# Substitutions in a nanobody designed against a Teratosphaeriaceae acylphosphatase

Target acylphosphatase: MSKRITYKVEGDVQGVNYRSFAVQKANGLNITGWAKNESDGTVGGEAQGDASSIDKFVEHLRMGPSAAKVSKVDHSDIETKNSDNGFER

Starting nanobody, numbered sequentially along the chain: EVQLQASGGGLVQPGGSLRLSCAASGITISSFWMSWYRQAPGKQREVVATILSSGSTLYQDSVEGRFTISRDMAKNTVYLQMNSLKPEDTAVYFCNARHIRDKALDYWGQGTQVTVSS

Predicted complex (target, then binder):
């Protein structure tokens, strides 16, 4: 089943290649969407794919790249979109 | 009552190995995502390895290739085999059980100390 989420990653997560990490993991799971640095110091985005892949993607977000210190990952279901241009940063 | 009993920590030299165990009661581990977290002094708790209810495994980049999460369904126990240990792995390690669909089902065990030093 395809589903889409919005997500927010809190912690020491900017300036640590977090967005490139998210792209890498999304591509490996056939997930489309995006990741952006937010002005409050978090990383936010959207992700769409099959439900099991989304669950794995969220777990990767909790792990983060080696340089990151992830303190919290929030996510919520949102309406799916008809098209994305892969997973963008 | 759900209980997660973590054990197997200790003092080990760099390059050494330890095996952590997390014995669960009150839940069936195959219905949960089971994780090992760690927390070093002055640092936030971080997830290092997760075994999904399906049996698939995910690892933090810093431990992949060195740590192996596994489970024994008959003993309702999750393991973390830690090889090639480094001083950076020094932390209290915690076992966590989480249900992917019912977010209220999120259980933590007490920690077990792992110290890697010469």
């Amino acid at each position: 089943m395809s589903k889409r989420i919005t997500y927010k990653v809190e912690g020491d997560v900017q300036g640590v290649n977090y967005r490139s990490f998210a792209v890498q993991k999304a591509n490996g799971l056939n997930i489309t969407g995006w990741a952006k640095n937010e002005s409050d110091g978090t990383v936010g985005g959207e992700a769409q794919g099959d439900a099991s892949s989304i669950d794995k993607f969220v777990e990767h977000l909790r792990m983060g790249p080696s340089a990151a210190k992830v303190s919290k990952v929030d996510h919520s279901d949102i309406e799916t979109k008809n098209s994305d241009n892969g997973f963008e940063r | 009552e759900v209980q997660l009993q973590a054990s197997g920590g200790g003092l080990v030299q760099p390059g050494g190995s330890l095996r952590l165990s997390c014995a669960a009661s009150g839940i069936t581990i195959s219905s949960f995502w089971m994780s090992w977290y760690r927390q070093a002094p002055g640092k936030q708790r971080e997830v290092v390895a997760t075994i999904l209810s399906s049996g698939s495994t995910l690892y933090q980049d810093s431990v992949e290739g060195r740590f192996t999460i596994s489970r024994d369904m008959a003993k309702n126990t999750v393991y973390l085999q830690m090889n090639s240990l480094k001083p950076e792995d020094t932390a209290v390690y915690f076992c966590n059980a989480r249900h992917i669909r019912d977010k209220a089902l999120d259980y933590w065990g007490q920690g077990t100390q792992v110290t890697v030093s010469s």

Every structure and binding outcome described here was computed rather than measured.

## CDR2 and CDR3 along the target's helical face

Y59K/I100S replaced the binder's Tyr59, a CDR2 residue that grazed target Met63, and Ile100, a CDR3 residue that rested against target Asp55. In this variant, predicted binding was far weaker than in the starting design, the first incumbent. The nanobody could not be placed reliably on the target. A new charge near methionine or the loss of isoleucine's bulk could have been responsible, but the pair did not separate the two.

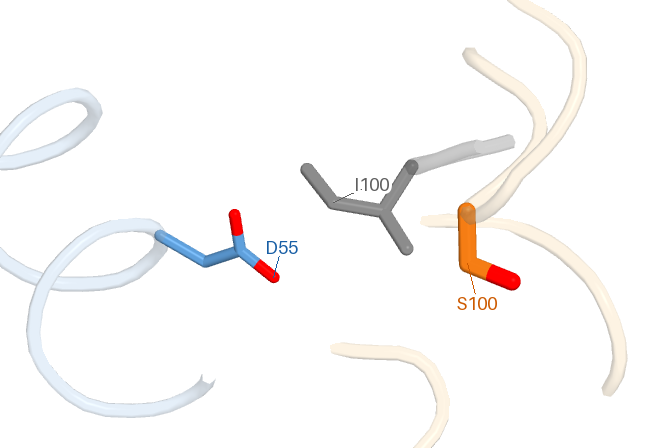
I100S beside target Asp55, with the old side chain in gray, the new one in orange and target residues in blue. These views use one predicted model apiece and draw its polar contacts as dashes; only those that persist from model to model count as bonds in the text.

L58G/R101L altered CDR2 Leu58, which lay against target Glu59 and Met63, and CDR3 Arg101, which formed a salt bridge with target Asp55 but also sat near the like-charged Lys3. Predicted affinity turned out far lower, and no dependable binding arrangement emerged. Glycine removed a nonpolar contact surface and leucine removed a charge pair, so either loss may have mattered.

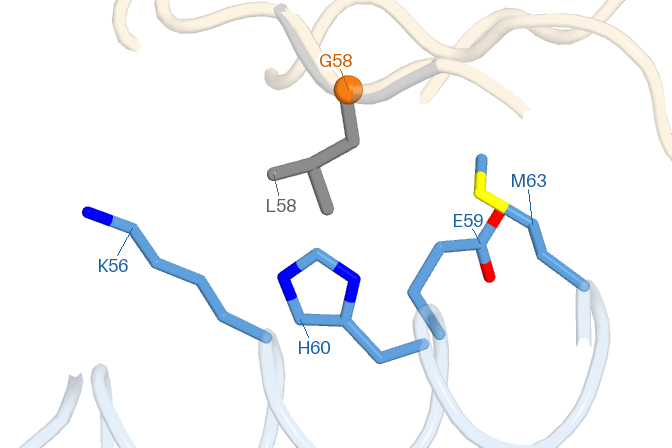
L58G laid onto the earlier design's pose, with target Lys56, Glu59, His60 and Met63.

I100H exchanged only the CDR3 isoleucine that leaned on target Asp55. The variant brought neither gain nor loss in predicted binding, and the incumbent stayed. Histidine made only marginal contact with Asp55, suggesting that a close fit there was not essential.

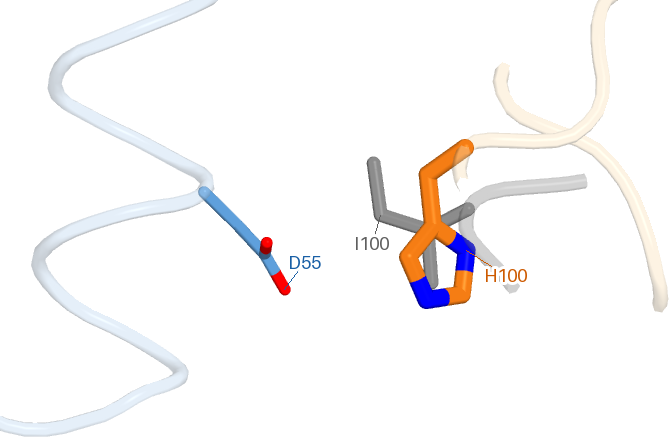
I100H beside target Asp55.

## CDR2 and its neighbors at target Lys56

S56D changed the binder's Ser56, which only brushed the target's Lys56. Modelled binding moved upward, and this variant became the incumbent. The aspartate settled against the lysine and formed a salt bridge with it. Supplying a negative partner for that positive side chain probably accounted for the gain.

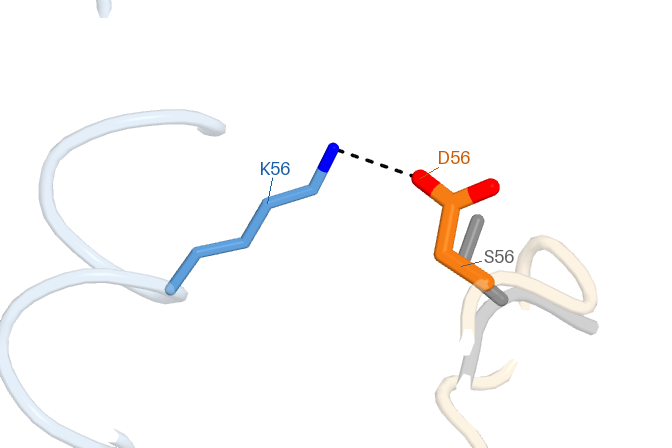
S56D beside target Lys56.

T50F/L52S replaced the binder's Thr50, which touched and hydrogen-bonded to target Glu59, and Leu52, which lay along target Lys56. The pair was classified as strongly affinity-reducing in the prediction, and the complex had no well-defined geometry. Phenylalanine is bulky and lacks a hydroxyl to offer the glutamate, while serine covers little of a lysine's hydrocarbon stem. Either could explain the result.

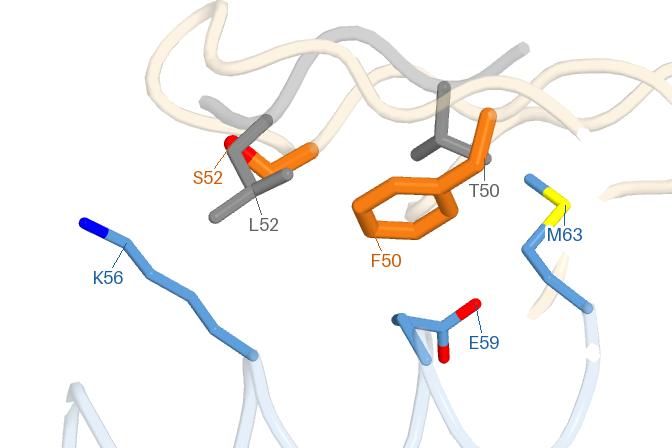
T50F/L52S with target Lys56, Glu59 and Met63.

L52Q put a polar amide in place of the same leucine alongside target Lys56. The variant was predicted to hold the target much more weakly than the incumbent. Gln52 still reached Lys56, but binder Leu58 lost a contact it had with that lysine. In the framework, Asp61 gave up its salt bridge to target Lys25 and came against target Ser66. These distant changes suggested that a polar residue at position 52 shifted how the whole nanobody sat.

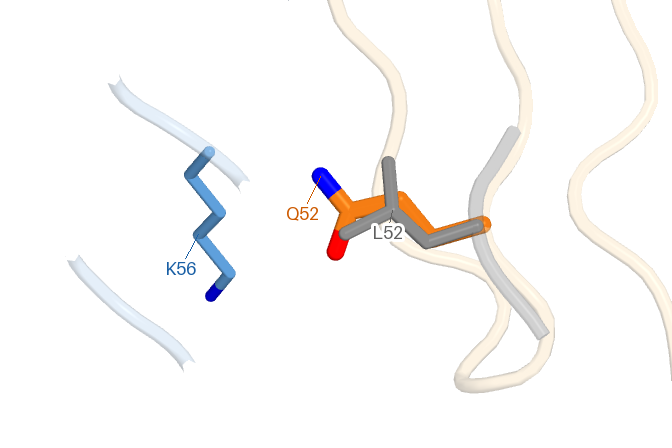
L52Q beside target Lys56.

## The CDR loops around target Glu59 and Lys56

S53D/R98L combined a change at CDR2 Ser53, which had no persistent target contact, with one at CDR3 Arg98, which formed a salt bridge to target Glu59 while lying near the like-charged Arg62. Computed affinity came out far lower, with no trustworthy placement of the binder. Leucine could not maintain the salt bridge, a plausible cause, although the added aspartate may have contributed.

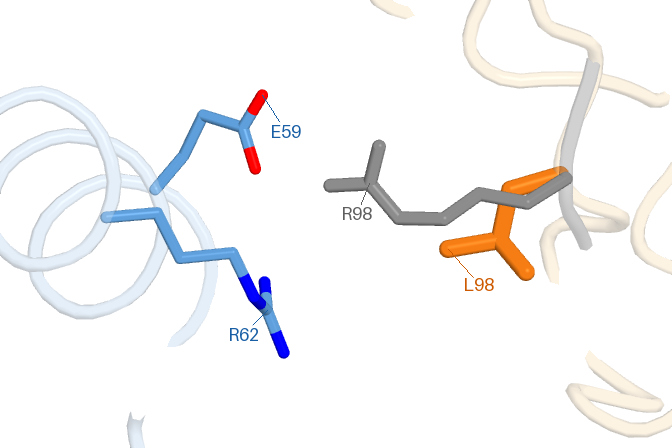
R98L laid onto the earlier design's pose, with target Glu59 and Arg62.

L52Y/Y59L substituted the CDR2 leucine against target Lys56 and the CDR2 tyrosine at the edge of target Met63. The variant was dropped, as it was predicted to bind far worse. Its position on the target was uncertain. A large aromatic ring at position 52 may have crowded the interface, but its effect could not be separated from that of Y59L.

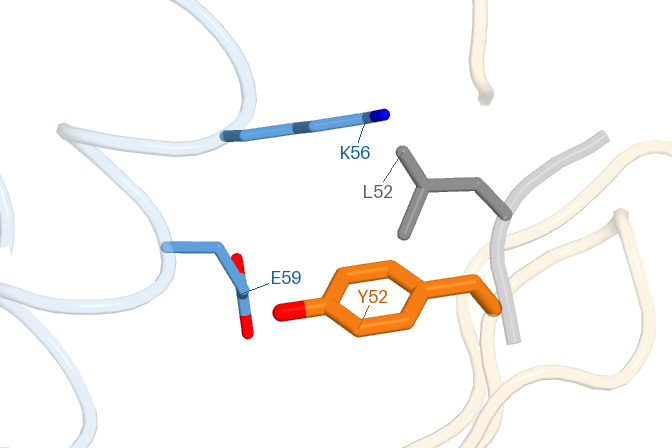
L52Y with target Lys56 and Glu59.

R98E reversed the charge of the CDR3 arginine that paired with target Glu59 and lay close to target Arg62. Modelled binding moved sharply downward, and no reliable complex was obtained. Glutamate might in principle have paired with Arg62, but it also set a negative charge opposite Glu59. This single substitution implied that complementing Glu59 mattered more than relieving repulsion from Arg62.

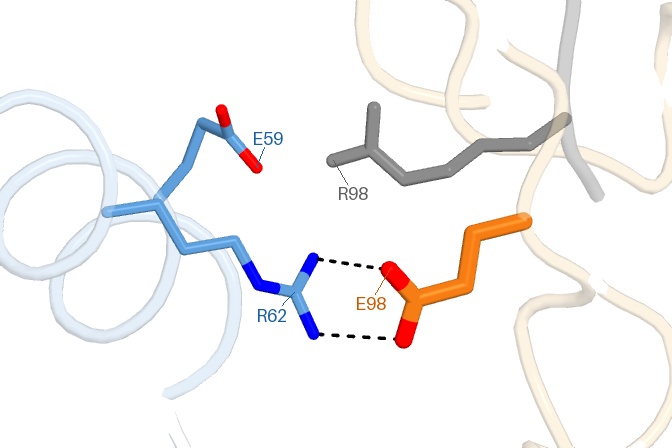
R98E with target Glu59 and Arg62.

L52V/Y59I placed branched aliphatic residues at the binder's Leu52, which rested on target Lys56, and Tyr59, which skimmed target Met63. The prediction classed the pair as affinity-enhancing, and it joined S56D in the new incumbent. Val52 and Ile59 touched those same residues only lightly, and the new contacts appeared elsewhere. Binder Trp33 reached target Lys56, framework Gln60 met target Met63, and framework Ser62 made a backbone hydrogen bond with target Ser66. The smaller, nonpolar side chains may have let their neighbors settle closer, though neither substitution could be credited alone.

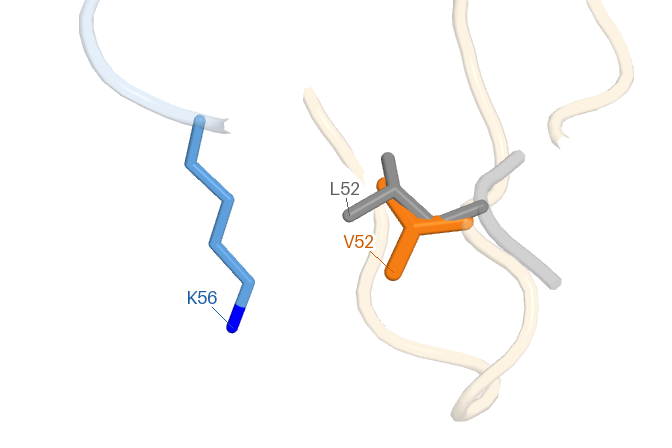
L52V beside target Lys56.

D56Y/R98Y put tyrosines in place of the binder's Asp56 and Arg98, the salt-bridge partners of target Lys56 and Glu59, respectively. Predicted binding was far weaker than in the incumbent, and the binder's orientation was unresolved. Uncharged rings could preserve neither ion pair, which probably explained the decline, although the share due to each was unknown.

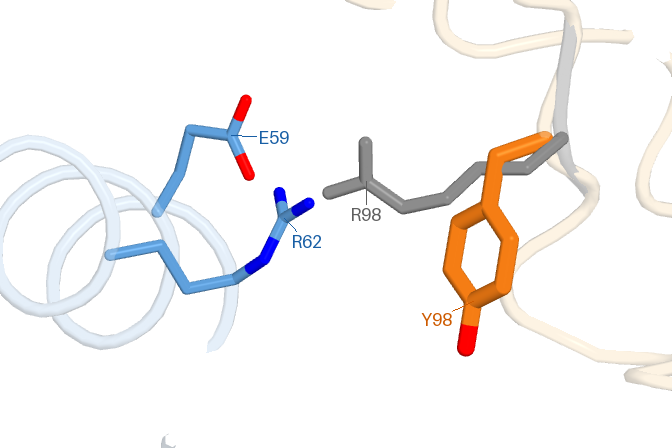
R98Y laid onto the earlier design's pose, with target Glu59 and Arg62.

D56E lengthened the acidic CDR2 side chain that lay against target Lys56 and paired with its charge. Predicted affinity turned out essentially unchanged, so aspartate was retained. Glutamate kept both the close contact and the salt bridge. The flexible lysine apparently accommodated either length, so long as it met a carboxylate.

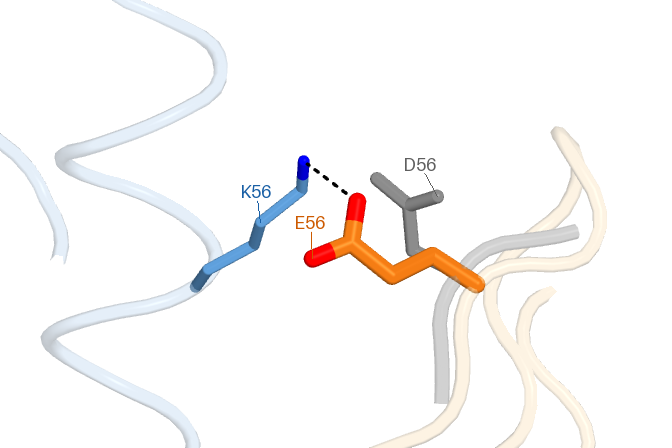
D56E beside target Lys56.

## The helix-facing residues of CDR1, CDR2 and CDR3

L58W enlarged the binder's Leu58, which in the incumbent nestled among target Lys56, Glu59, His60 and Met63. This variant was set aside, with far worse predicted binding. No convincing bound arrangement was found. Tryptophan is also hydrophobic, but its rigid double ring was probably too large for the space among these helical residues.

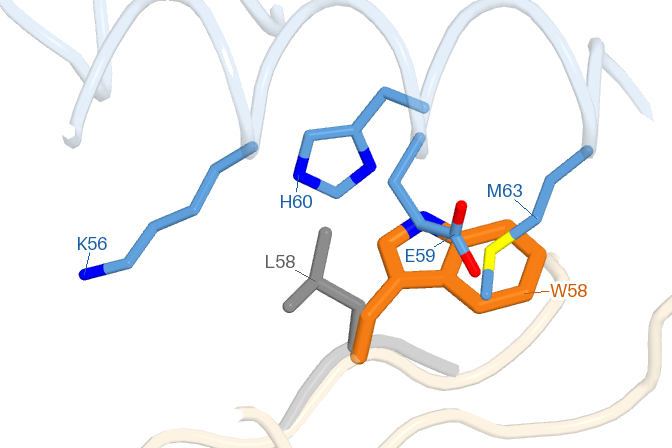
L58W laid onto the earlier design's pose, with target Lys56, Glu59, His60 and Met63.

W33H/D56Q changed CDR1 Trp33, which spread across target Asp55, Lys56 and Glu59, and CDR2 Asp56, the charge partner of target Lys56. Modelled binding fell far below that of the incumbent, and the site of attachment was uncertain. Histidine offered a smaller ring and glutamine lacked the negative charge. Both could have loosened the hold around Lys56, and neither was tested alone.

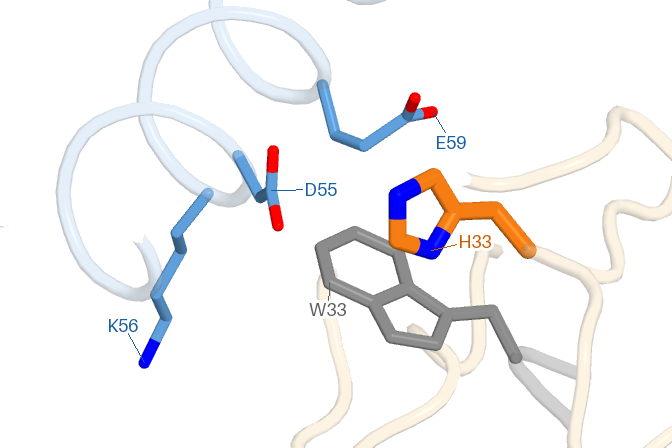
W33H with target Asp55, Lys56 and Glu59.

L58S introduced a small polar residue where the CDR2 leucine contacted target Lys56, Glu59, His60 and Met63. It was predicted to be strongly affinity-reducing, and the nanobody had no settled position. Serine presumably left the methionine and the nonpolar parts of its neighbors uncovered. Taken with L58W, this pointed to a need for an intermediate-sized hydrophobic side chain.

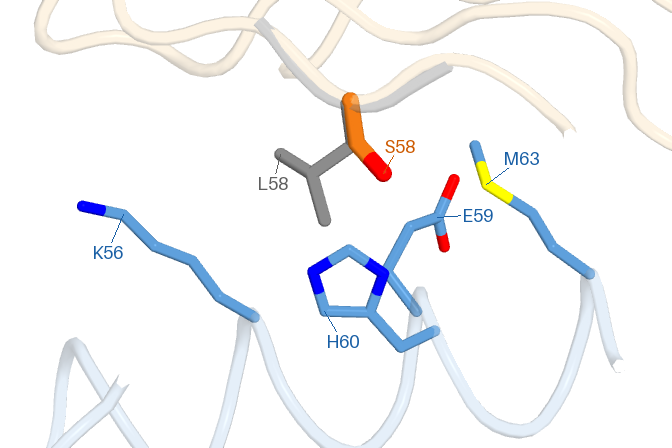
L58S laid onto the earlier design's pose, with target Lys56, Glu59, His60 and Met63.

S35T/L58A modified CDR1 Ser35, at the fringe of target Glu59, and again Leu58, seated between target Lys56 and Met63. The variant's computed association with the target was much weaker than the incumbent's, and the modelled complex was unreliable. Alanine, though nonpolar, was probably too short to fill leucine's place, in keeping with the serine result. An effect of Thr35 could not be excluded.

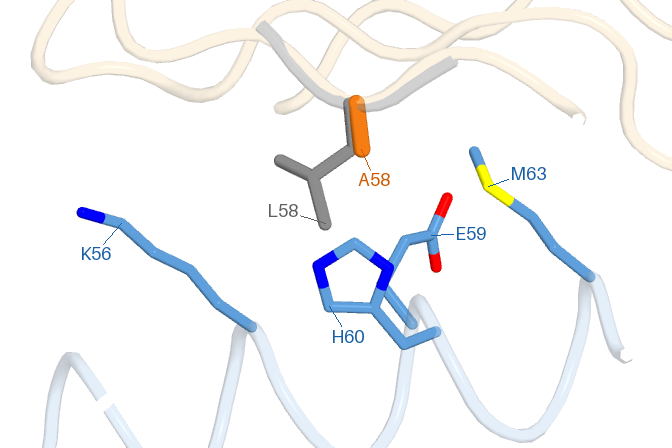
L58A laid onto the earlier design's pose, with target Lys56, Glu59, His60 and Met63.

L58I/I100Y exchanged the binder's Leu58, in the same helical patch, for its isomer and put an aromatic ring at Ile100, which adjoined target Asp55. Predicted affinity turned out far lower. Ile58 still met target Lys56, Glu59, His60 and Met63, whereas Tyr100 made no lasting contact. The contacts did not readily explain so large a decline, since I100H had loosened the Asp55 contact without penalty. Tyrosine's bulk or isoleucine's different branching may have been at fault.

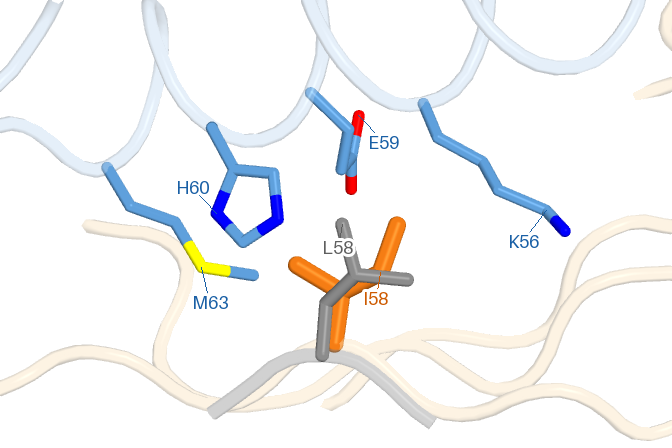
L58I with target Lys56, Glu59, His60 and Met63.

S35G removed the side chain of the CDR1 serine that just reached target Glu59. The variant offered no predicted gain or loss, and serine was kept. Glycine had no consistent contact with the target, suggesting that the serine's light touch had contributed little.

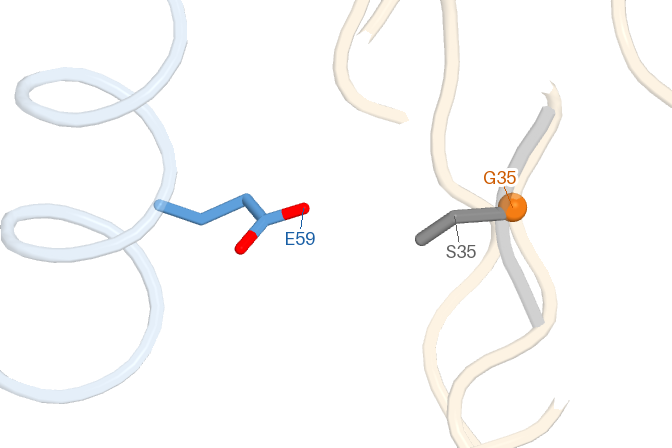
S35G near target Glu59.

R98E was then made in the incumbent carrying L52V/S56D/Y59I, where the binder's Arg98 still paired with target Glu59 near Arg62. Modelled binding again moved steeply downward, and the binder could not be positioned with any certainty. The contacts gained since the earlier test apparently could not offset replacing a salt bridge with two opposed carboxylates.

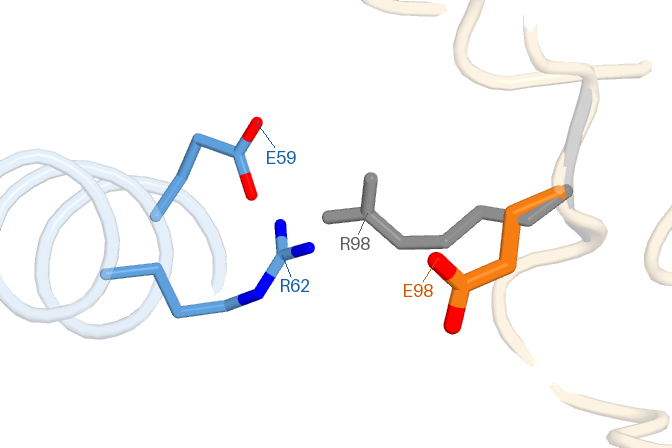
R98E laid onto the earlier design's pose, with target Glu59 and Arg62.

## The interface as a whole

The best design overall carried L52V/S56D/Y59I. It was predicted to bind far better than the starting nanobody, and its interface was modelled with confidence.

Final nanobody: EVQLQASGGGLVQPGGSLRLSCAASGITISSFWMSWYRQAPGKQREVVATIVSSGDTLIQDSVEGRFTISRDMAKNTVYLQMNSLKPEDTAVYFCNARHIRDKALDYWGQGTQVTVSS

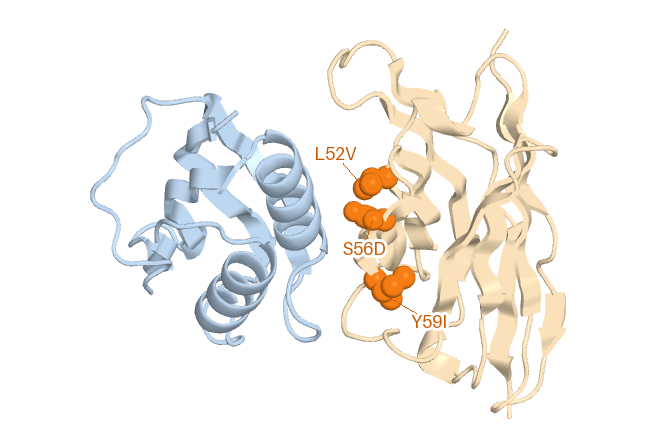
The final complex, with the target in pale blue, the binder in pale orange and the side chains that differ from the start as orange spheres.

The predictions favored a binder that covered the target's helical stretch from Asp55 to Met63 and complemented its charges. Target Glu59 called for a positive partner, supplied by Arg98 despite the nearby target Arg62, and also accepted a hydrogen bond from binder Thr50. Target Lys56 favored an acid at binder position 56, with aspartate and glutamate serving about equally well.

For nonpolar contact, the predictions favored leucine at binder position 58, among target Lys56, Glu59, His60 and Met63. Binder Trp33 provided a broad ring across Asp55, Lys56 and Glu59, although it and Thr50 were changed only in pairs. Valine at position 52 and isoleucine at position 59 were favored together. The framework extended the interface, with Val47 against target Arg62 and Met63, Gln60 against Met63, Asp61 against Phe21 and paired with Lys25, Ser62 at Ser66, and Gln44 at Ser71. None of these framework positions was varied.

Glycine at binder position 35 and histidine at position 100 were tolerated. The predictions argued against an acid at position 98, a much smaller or larger residue at position 58, and a polar side chain such as glutamine at position 52. On the weaker evidence of paired substitutions, they also disfavored giving up the charge at position 56 or 98.